# Recognition of a nucleotidyltransferase by an antibody Fv

The target is a bacterial nucleotidyltransferase family protein.

Target sequence (residues cited without a prefix): MNLMKILQNKKEEILSIAQSHGAISLRLFGSLARGDDHPESDIDFLVEMEPGRSLLDLIAMKHEIEDLIHKKVDVLTEQALSPYIRKDVLRDSIAL

Starting Fv (heavy chain H: and light chain L:, each numbered sequentially): VH: EVKLVESEGGLVQPGSSMKFSCTASGFMFKVQDMAWVRQVPGKGLEWVANIGGLSGDTDYLDSLKSRFIISRDNAKNILYLQMSSLKSEDTATYYCARLSVSGALQYWGQGTTLTVSS VL: DIVMTQSQKFMSTSVGDRVSVTCKASQNIDDDLAWYQQKPGQSPKALIYSASERFSGVPDRFTGSGSGTDFTLTINNVQSEDLAYFCQQSYDTKLTFGGGTKLEIK

Predicted starting complex, target first:
Amino acid sequence: MNLMKILQNKKEEILSIAQSHGAISLRLFGSLARGDDHPESDIDFLVEMEPGRSLLDLIAMKHEIEDLIHKKVDVLTEQALSPYIRKDVLRDSIAL
Amino acid sequence: EVKLVESEGGLVQPGSSMKFSCTASGFMFKVQDMAWVRQVPGKGLEWVANIGGLSGDTDYLDSLKSRFIISRDNAKNILYLQMSSLKSEDTATYYCARLSVSGALQYWGQGTTLTVSS
Amino acid sequence: DIVMTQSQKFMSTSVGDRVSVTCKASQNIDDDLAWYQQKPGQSPKALIYSASERFSGVPDRFTGSGSGTDFTLTINNVQSEDLAYFCQQSYDTKLTFGGGTKLEIK
């Protein structure tokens, strides 16, 4: 089963994990969002967090999503993106 | 640490009902799919039923659909198996297991034994 | 239903040997296959998912291979324990298991 299929099958679960850790929104970016992923690709999530959340929430979100789907996941906020790529990432990102 | 603990088994007569529970800890239970699998003496492993995490969607071994109900309480982190109209062929060790997206049963409880005998 | 066949119910071997446990599906199941180890009196332990992927903590002496209908669990450096191995398909939502292969250690 390809990466996008896994994400669609577990969409509600992934959103529930993210929301339990304070996510307001969750988007895909990187190779999966562009459609040039391969089986070993990381799954890159761009997240907007409610005020007062910490790095511990992002770490927990990452680990719980990885535990659910058995794929390596990165979870980043917009501010964690390099200024040099931020515009391109935001343009290419897609809603989960 | 992922931990799955089944309730105590028992000896019951044919036609009886019994309900197993499985208490889960160490992971976010409500998002994980769960299953019951039994091991029948002399016949190996047999999948009984599974239940989706948030969806609650269920599926059963066809021969058990009319007699067995899988359910879950996501607030208490408990998986259930309600068994009715029990027959001698239901004698087995029953395992609670966590079902991964790969379809593998990644974590298993210690098992609980049901004996159906007159 | 998809029938999973482990044709060898018992295999004699010695500590340190390399053994291959086979599993055949009654139809194509792609790589939707898992392997389990079970010690006497214990619950099964998951070894392999997706035909060839080891779960965390599983030693690399366990190697899964195959796709389609024919699958193999290769066990290098067999340990001195009396163990059973089962395959399981998940291509269908109705999961089915092989009958198991028990290693008899001399």

Every structure and effect on binding described here is a computed prediction rather than a measurement.

## Mutant 1

The starting Fv, the initial reference, receives H:p.Gln32Leu/H:p.Asp33Tyr/H:p.Val101Tyr. In CDR-H1, H:Gln32 hydrogen-bonds to Asp67, and H:Asp33 forms a salt bridge with Lys10 close to the like-charged Glu13. In CDR-H3, H:Val101 rests against Lys10 and Ile69.

The combination is predicted to impair binding severely and is discarded. No reliable pose emerges, but lost polar bonds and added bulk are plausible causes.

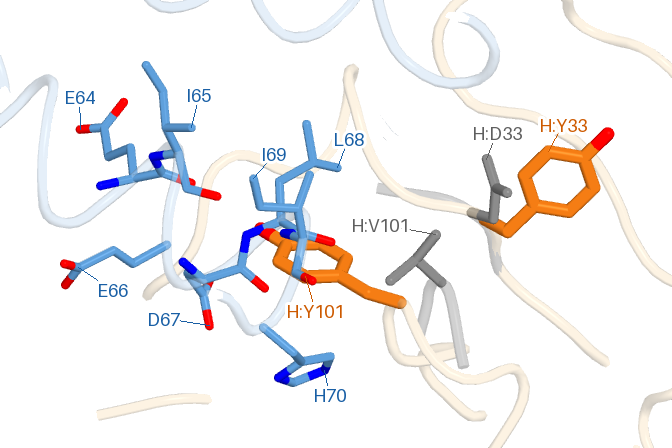
H:p.Val101Tyr/H:p.Asp33Tyr overlaid on the reference pose near Glu64 through His70, with old side chains gray, new ones orange and target residues blue. Throughout, dashed lines are the polar contacts of just the one model drawn; the text counts only contacts that most of the models share.

## Mutant 2

H:p.Leu54Ser/H:p.Ser100Ile replaces a CDR-H2 leucine lying against Glu12 and Glu13, and a CDR-H3 serine touching His70.

The mutant comes out behind in the prediction, so the reference stands. Its placement is uncertain; serine may cover too little of the helix, or isoleucine may crowd His70.

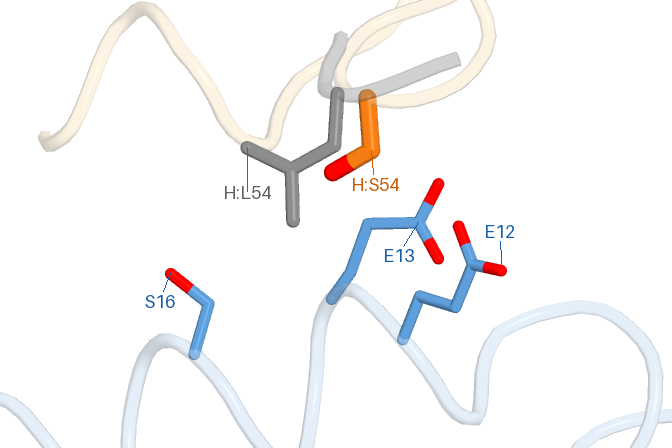
H:p.Leu54Ser beside Glu12, Glu13 and Ser16.

## Mutant 3

H:p.Asp33Tyr/H:p.Arg98Tyr alters two charged residues: H:Asp33, paired with Lys10, and H:Arg98 of CDR-H3, paired with Asp67.

Predicted binding is greatly impaired, and both edits are dropped. The new contacts are unresolved, but neutral tyrosine can reproduce neither salt bridge, a likely reason for the loss.

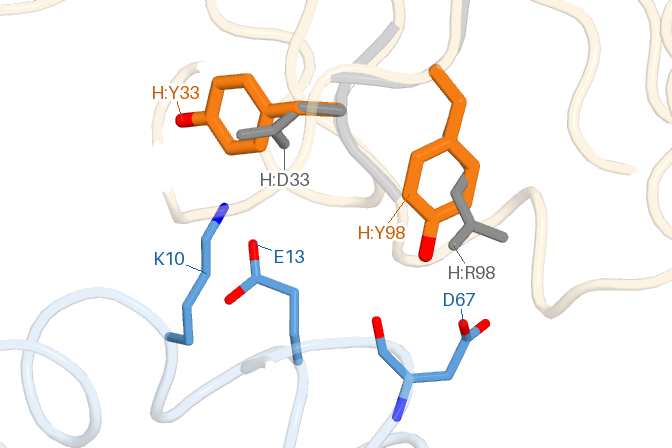
H:p.Asp33Tyr/H:p.Arg98Tyr overlaid on the reference pose near Lys10, Glu13 and Asp67.

## Mutant 4

H:p.Gln32His/L:p.Tyr49Leu exchanges the glutamine bonded to Asp67 and a framework tyrosine that grazes His70.

This pair comes out ahead in the prediction and becomes the reference. H:His32 lies against Asp67 and Leu68, L:Leu49 meets His70, and the unedited L:Glu53 gains a salt bridge with Lys71. A closer fit probably outweighs the lost hydrogen bond, though neither edit can be credited alone.

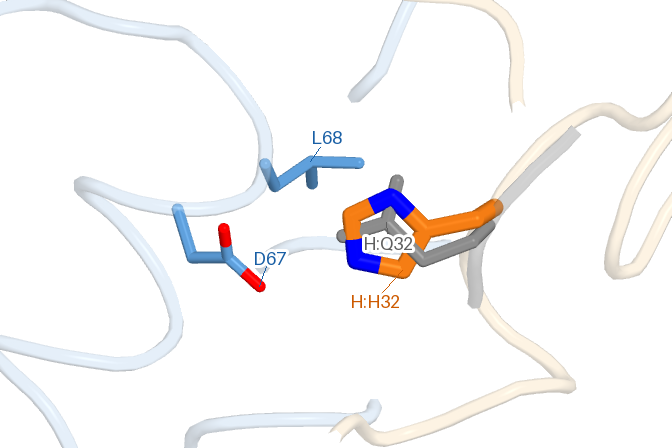
H:p.Gln32His beside Asp67 and Leu68.

## Mutant 5

The edits are H:p.Met28Gly/H:p.Asp33Leu/L:p.Asp31Leu. H:Met28 of CDR-H1 leans on Ile17, H:Asp33 pairs with Lys10, and L:Asp31 of CDR-L1 has no lasting target contact.

The prediction puts this mutant far behind the reference, which is retained. No dependable pose is found; losing both methionine packing and the Lys10 salt bridge could account for the result.

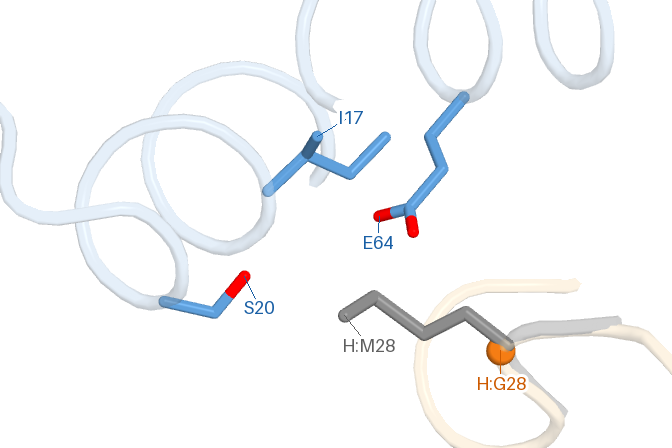
H:p.Met28Gly overlaid on the reference pose near Ile17, Ser20 and Glu64.

## Mutant 6

H:p.Met28Arg/H:p.Gln106Glu/L:p.Glu53Tyr changes the methionine on Ile17, a CDR-H3 glutamine now only brushing His70, and the CDR-L2 glutamate paired with Lys71.

Together they are predicted to improve binding, and all are carried forward. H:Arg28 hydrogen-bonds to Ser20 and His21 and forms a salt bridge with Glu64. H:Glu106 hydrogen-bonds to His70, while L:Tyr53 gives up Lys71 to pack against that histidine. Arginine's reach and multiple donors seem suited to its polar surroundings, but the His70 contacts may matter as much.

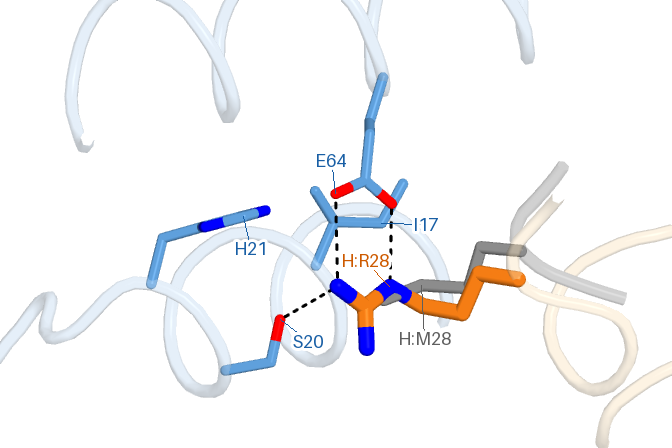
H:p.Met28Arg among Ile17, Ser20, His21 and Glu64.

## Mutant 7

H:p.His32Arg/H:p.Asp33Glu lengthens two neighbors, the histidine against Leu68 and the aspartate paired with Lys10.

The edits are predicted to impair binding and are not kept. H:Arg32 touches Leu68 and engages Asp67 through a salt bridge and a hydrogen bond to its backbone. H:Arg28 and H:Val101 add packing on Glu64 and Leu68, respectively. Yet H:Glu33 scarcely meets Lys10, suggesting that this salt bridge depends on side-chain length and outweighs the gains.

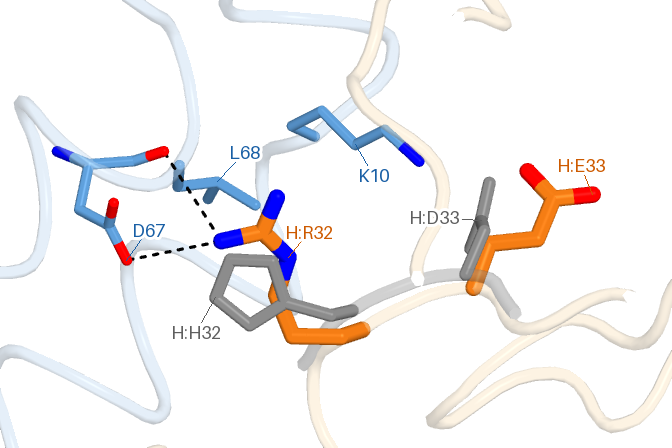
H:p.His32Arg/H:p.Asp33Glu with Lys10, Asp67 and Leu68.

## Mutant 8

H:p.Val101Ile/L:p.Lys94Pro edits the valine on Lys10 and Ile69, together with a CDR-L3 lysine that makes no persistent target contact.

Predicted binding improves, making this the reference. H:Ile101 keeps the valine's partners and also reaches Ile6, while L:Pro94 stays out of steady contact. The extra carbon probably fills a hydrophobic patch better, although an indirect effect of proline cannot be excluded.

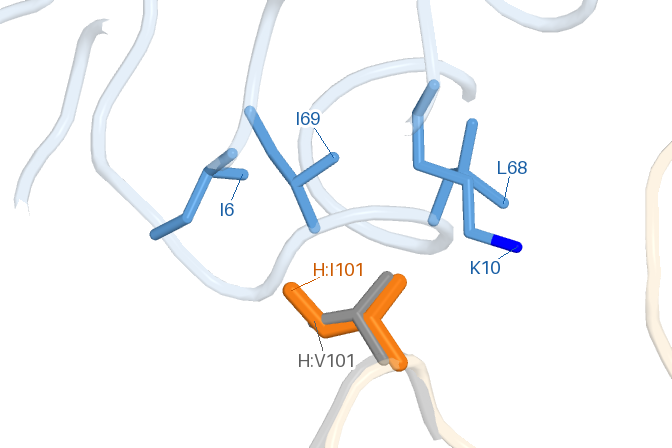
H:p.Val101Ile among Ile6, Lys10, Leu68 and Ile69.

## Mutant 9

In H:p.Lys30Arg/H:p.Leu54Gly, the outgoing CDR-H1 lysine skims Ser16, and the leucine covers Glu12 and Glu13.

This mutant comes out behind in the prediction and is set aside. H:Arg30 still only skims Ser16, H:Gly54 makes a backbone hydrogen bond to Glu13, and L:Phe55 loses its packing on His70. The new bond apparently cannot repay the lost packing.

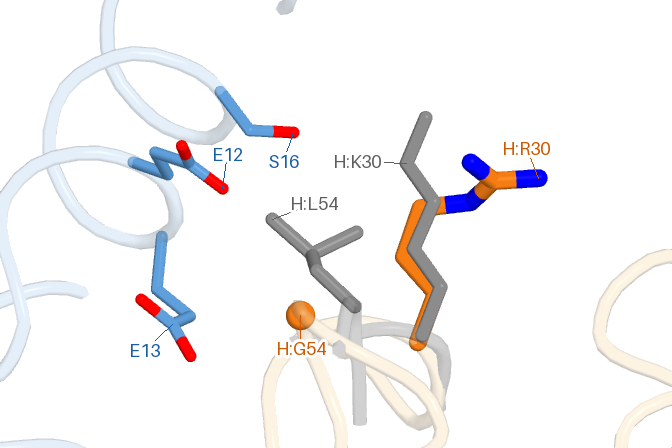
H:p.Leu54Gly/H:p.Lys30Arg beside Glu12, Glu13 and Ser16.

## Mutant 10

H:p.His32Tyr/H:p.Leu54Ala/H:p.Ser100Lys spans all three heavy-chain CDRs. The histidine contacts Asp67 and Leu68, the leucine contacts Glu12 and Glu13, and the serine now just grazes His70.

A large impairment of binding is predicted, leaving the reference unchanged. With no trustworthy pose, the cause is unclear, though reduced packing by alanine would fit the serine and glycine results at H:54.

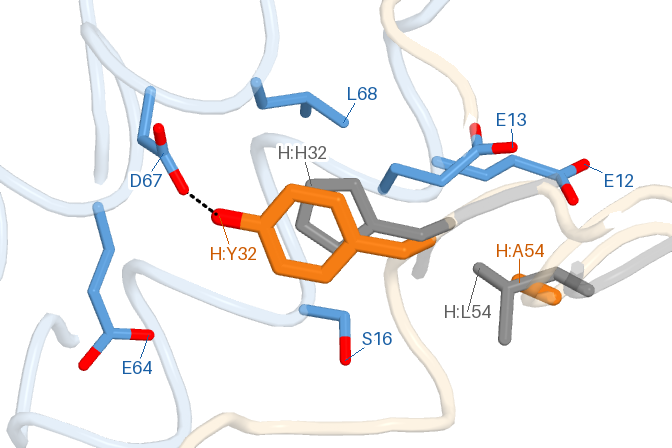
H:p.Leu54Ala/H:p.His32Tyr with Glu12, Glu13, Asp67 and Leu68.

## Mutant 11

H:p.Arg98Gln/H:p.Ser100Val replaces the arginine paired with Asp67 and the serine at the edge of His70.

In the prediction it comes out far behind, and it is dropped. Its contacts cannot be assigned. As in mutant 3, removing the charge opposite Asp67 is a likely cost, though valine may contribute.

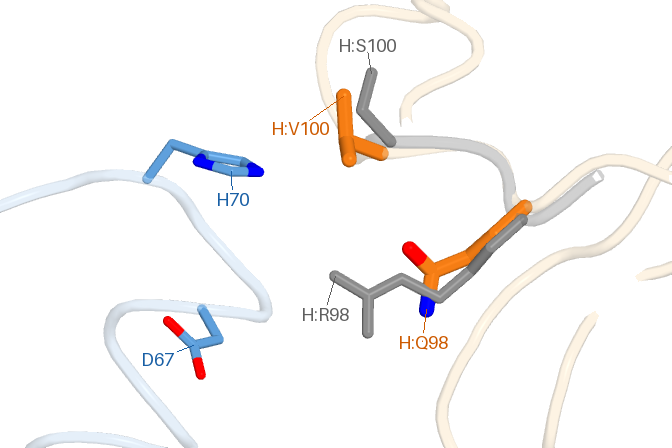
H:p.Ser100Val/H:p.Arg98Gln near Asp67 and His70.

## Mutant 12

H:p.Val31Ala/H:p.Leu54Phe shrinks the CDR-H1 valine on Glu13 and Ile17 and enlarges the leucine on Glu12 and Glu13.

The reference holds, as the pair is predicted to impair binding sharply. No clear pose results. Alanine may leave a gap over Ile17, and a rigid ring may fit the helix less well than leucine.

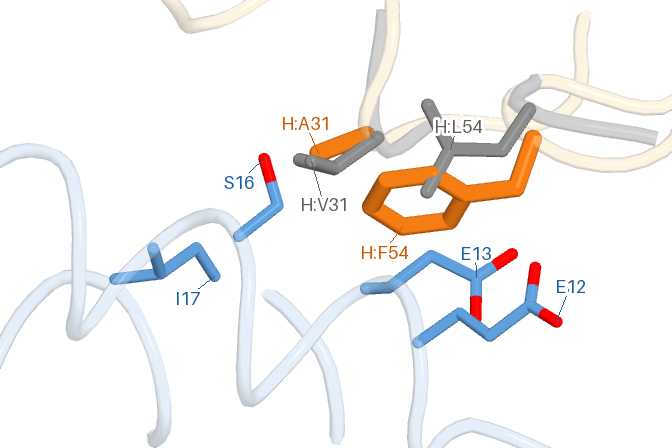
H:p.Leu54Phe/H:p.Val31Ala overlaid on the reference pose near Glu12, Glu13, Ser16 and Ile17.

## Mutant 13

H:p.Val31Ile/H:p.Ile101Val adds a carbon to the residue facing Glu13 and Ile17, and removes one from the residue facing Ile6, Lys10 and Ile69.

The mutant comes out far behind in the prediction and is discarded. H:Ile31 gains no partner, H:Val101 loses Ile6, and H:Arg28 loses its hydrogen bond to His21. Since earlier references tolerate H:Val101, a disturbance of CDR-H1 may share the blame.

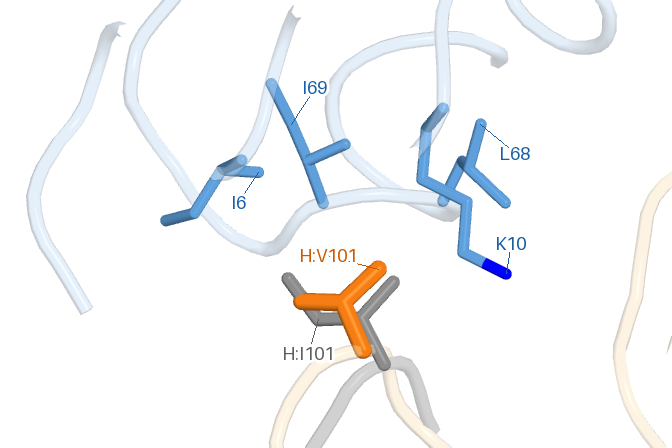
H:p.Ile101Val among Ile6, Lys10, Leu68 and Ile69.

## Mutant 14

H:p.Ile101Leu/L:p.Phe55Glu changes the isoleucine on Ile6, Lys10 and Ile69, and the CDR-L2 phenylalanine against His70.

Modelled binding is severely impaired, so neither edit is retained. The pose is undetermined. Leucine's different branching may suit the patch poorly, or glutamate may be a poor substitute for an aromatic face beside His70.

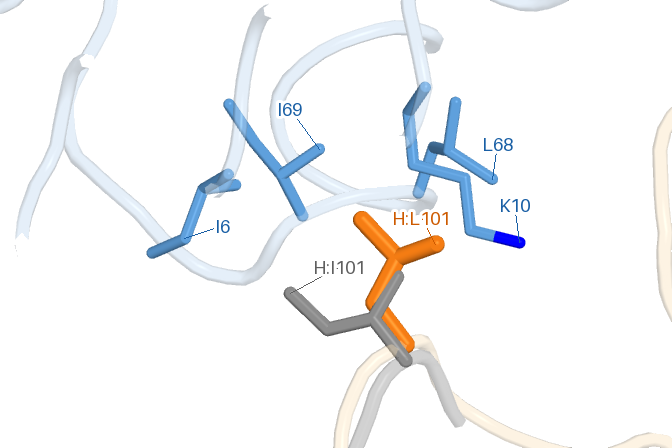
H:p.Ile101Leu overlaid on the reference pose near Ile6, Lys10, Leu68 and Ile69.

## Mutant 15

H:p.Arg28Thr/H:p.Glu106His replaces the arginine linking Ser20, His21 and Glu64, and the glutamate bonded to His70.

The prediction places it far behind, and the reference stays. H:Thr28 makes only a hydrogen bond to Glu64, H:His106 brushes Asp67 and His70, and L:Tyr53 loses its His70 packing. Thinner contacts at both sites probably explain the decline.

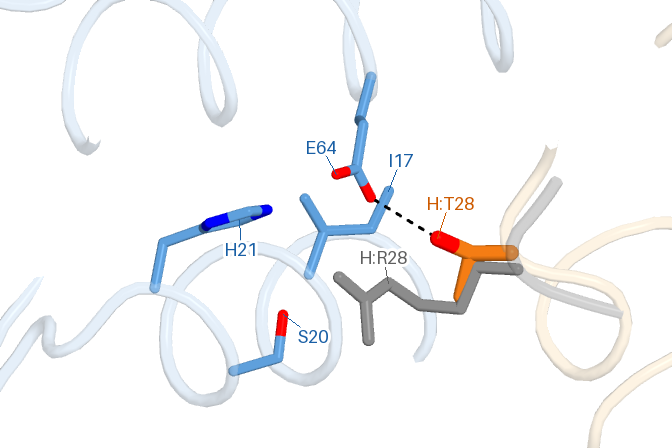
H:p.Arg28Thr among Ile17, Ser20, His21 and Glu64.

## Mutant 16

L:p.Tyr53Thr/L:p.Phe55His exchanges both CDR-L2 aromatic residues that lie against His70.

These edits are predicted to impair binding greatly and are dropped. Neither new residue stays in contact with the target, suggesting that packing from this loop is an important part of the interface.

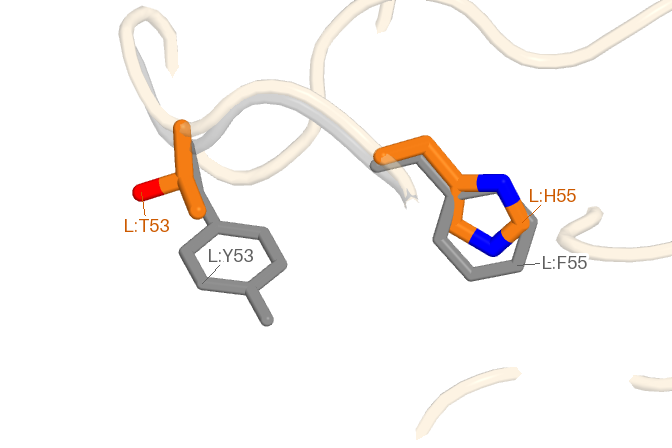
L:p.Tyr53Thr/L:p.Phe55His with the reference overlaid on the mutant pose and no target residue near enough to draw.

## Mutant 17

H:p.Val31Lys/H:p.Asp33Gln/H:p.Ile101Trp alters the valine on Glu13 and Ile17, the aspartate paired with Lys10, and the isoleucine on Ile6, Lys10 and Ile69.

The mutant comes out far behind in the prediction and is not adopted. It has no reliable placement, but glutamine lacks the charge to pair with Lys10, and the two larger side chains may not fit.

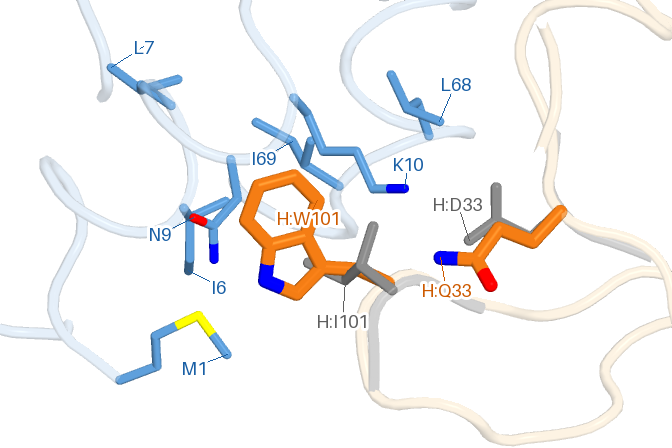
H:p.Ile101Trp/H:p.Asp33Gln overlaid on the reference pose near Ile6, Lys10, Leu68 and Ile69.

## What the target asks of a binder

Mutant 8 is the best design overall and comes out far ahead of the starting Fv in the prediction. It carries H:p.Met28Arg/H:p.Gln32His/H:p.Val101Ile/H:p.Gln106Glu and L:p.Tyr49Leu/L:p.Glu53Tyr/L:p.Lys94Pro.

Final Fv: VH: EVKLVESEGGLVQPGSSMKFSCTASGFRFKVHDMAWVRQVPGKGLEWVANIGGLSGDTDYLDSLKSRFIISRDNAKNILYLQMSSLKSEDTATYYCARLSISGALEYWGQGTTLTVSS VL: DIVMTQSQKFMSTSVGDRVSVTCKASQNIDDDLAWYQQKPGQSPKALILSASYRFSGVPDRFTGSGSGTDFTLTINNVQSEDLAYFCQQSYDTPLTFGGGTKLEIK

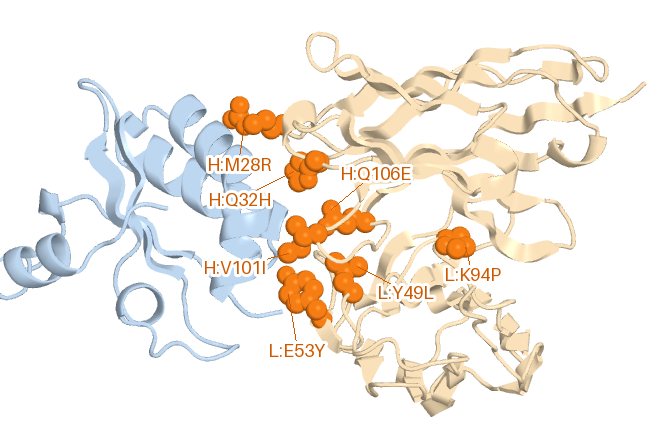
The final complex, with the target pale blue, the binder pale orange and side chains that differ from the start as orange spheres.

The predictions favor precisely placed charges against the target's helices: H:Asp33 opposite Lys10, H:Arg98 opposite Asp67, and H:Arg28 reaching Glu64, Ser20 and His21. They also favor medium-sized packing residues: H:Val31 on Glu13 and Ile17, H:His32 on Asp67 and Leu68, H:Leu54 on Glu12 and Glu13, and H:Ile101 on Ile6, Lys10 and Ile69. The target's loop residue His70 is best met by a hydrogen bond from H:Glu106 and aromatic packing from L:Tyr53 and L:Phe55.

Because the edits come in groups, each single-position preference is an inference. With that caution, the predictions argue against neutralizing the heavy-chain salt bridges, lengthening H:Asp33, resizing H:Val31 or H:Leu54, placing large aromatics at H:101, or removing the CDR-L2 packing around His70.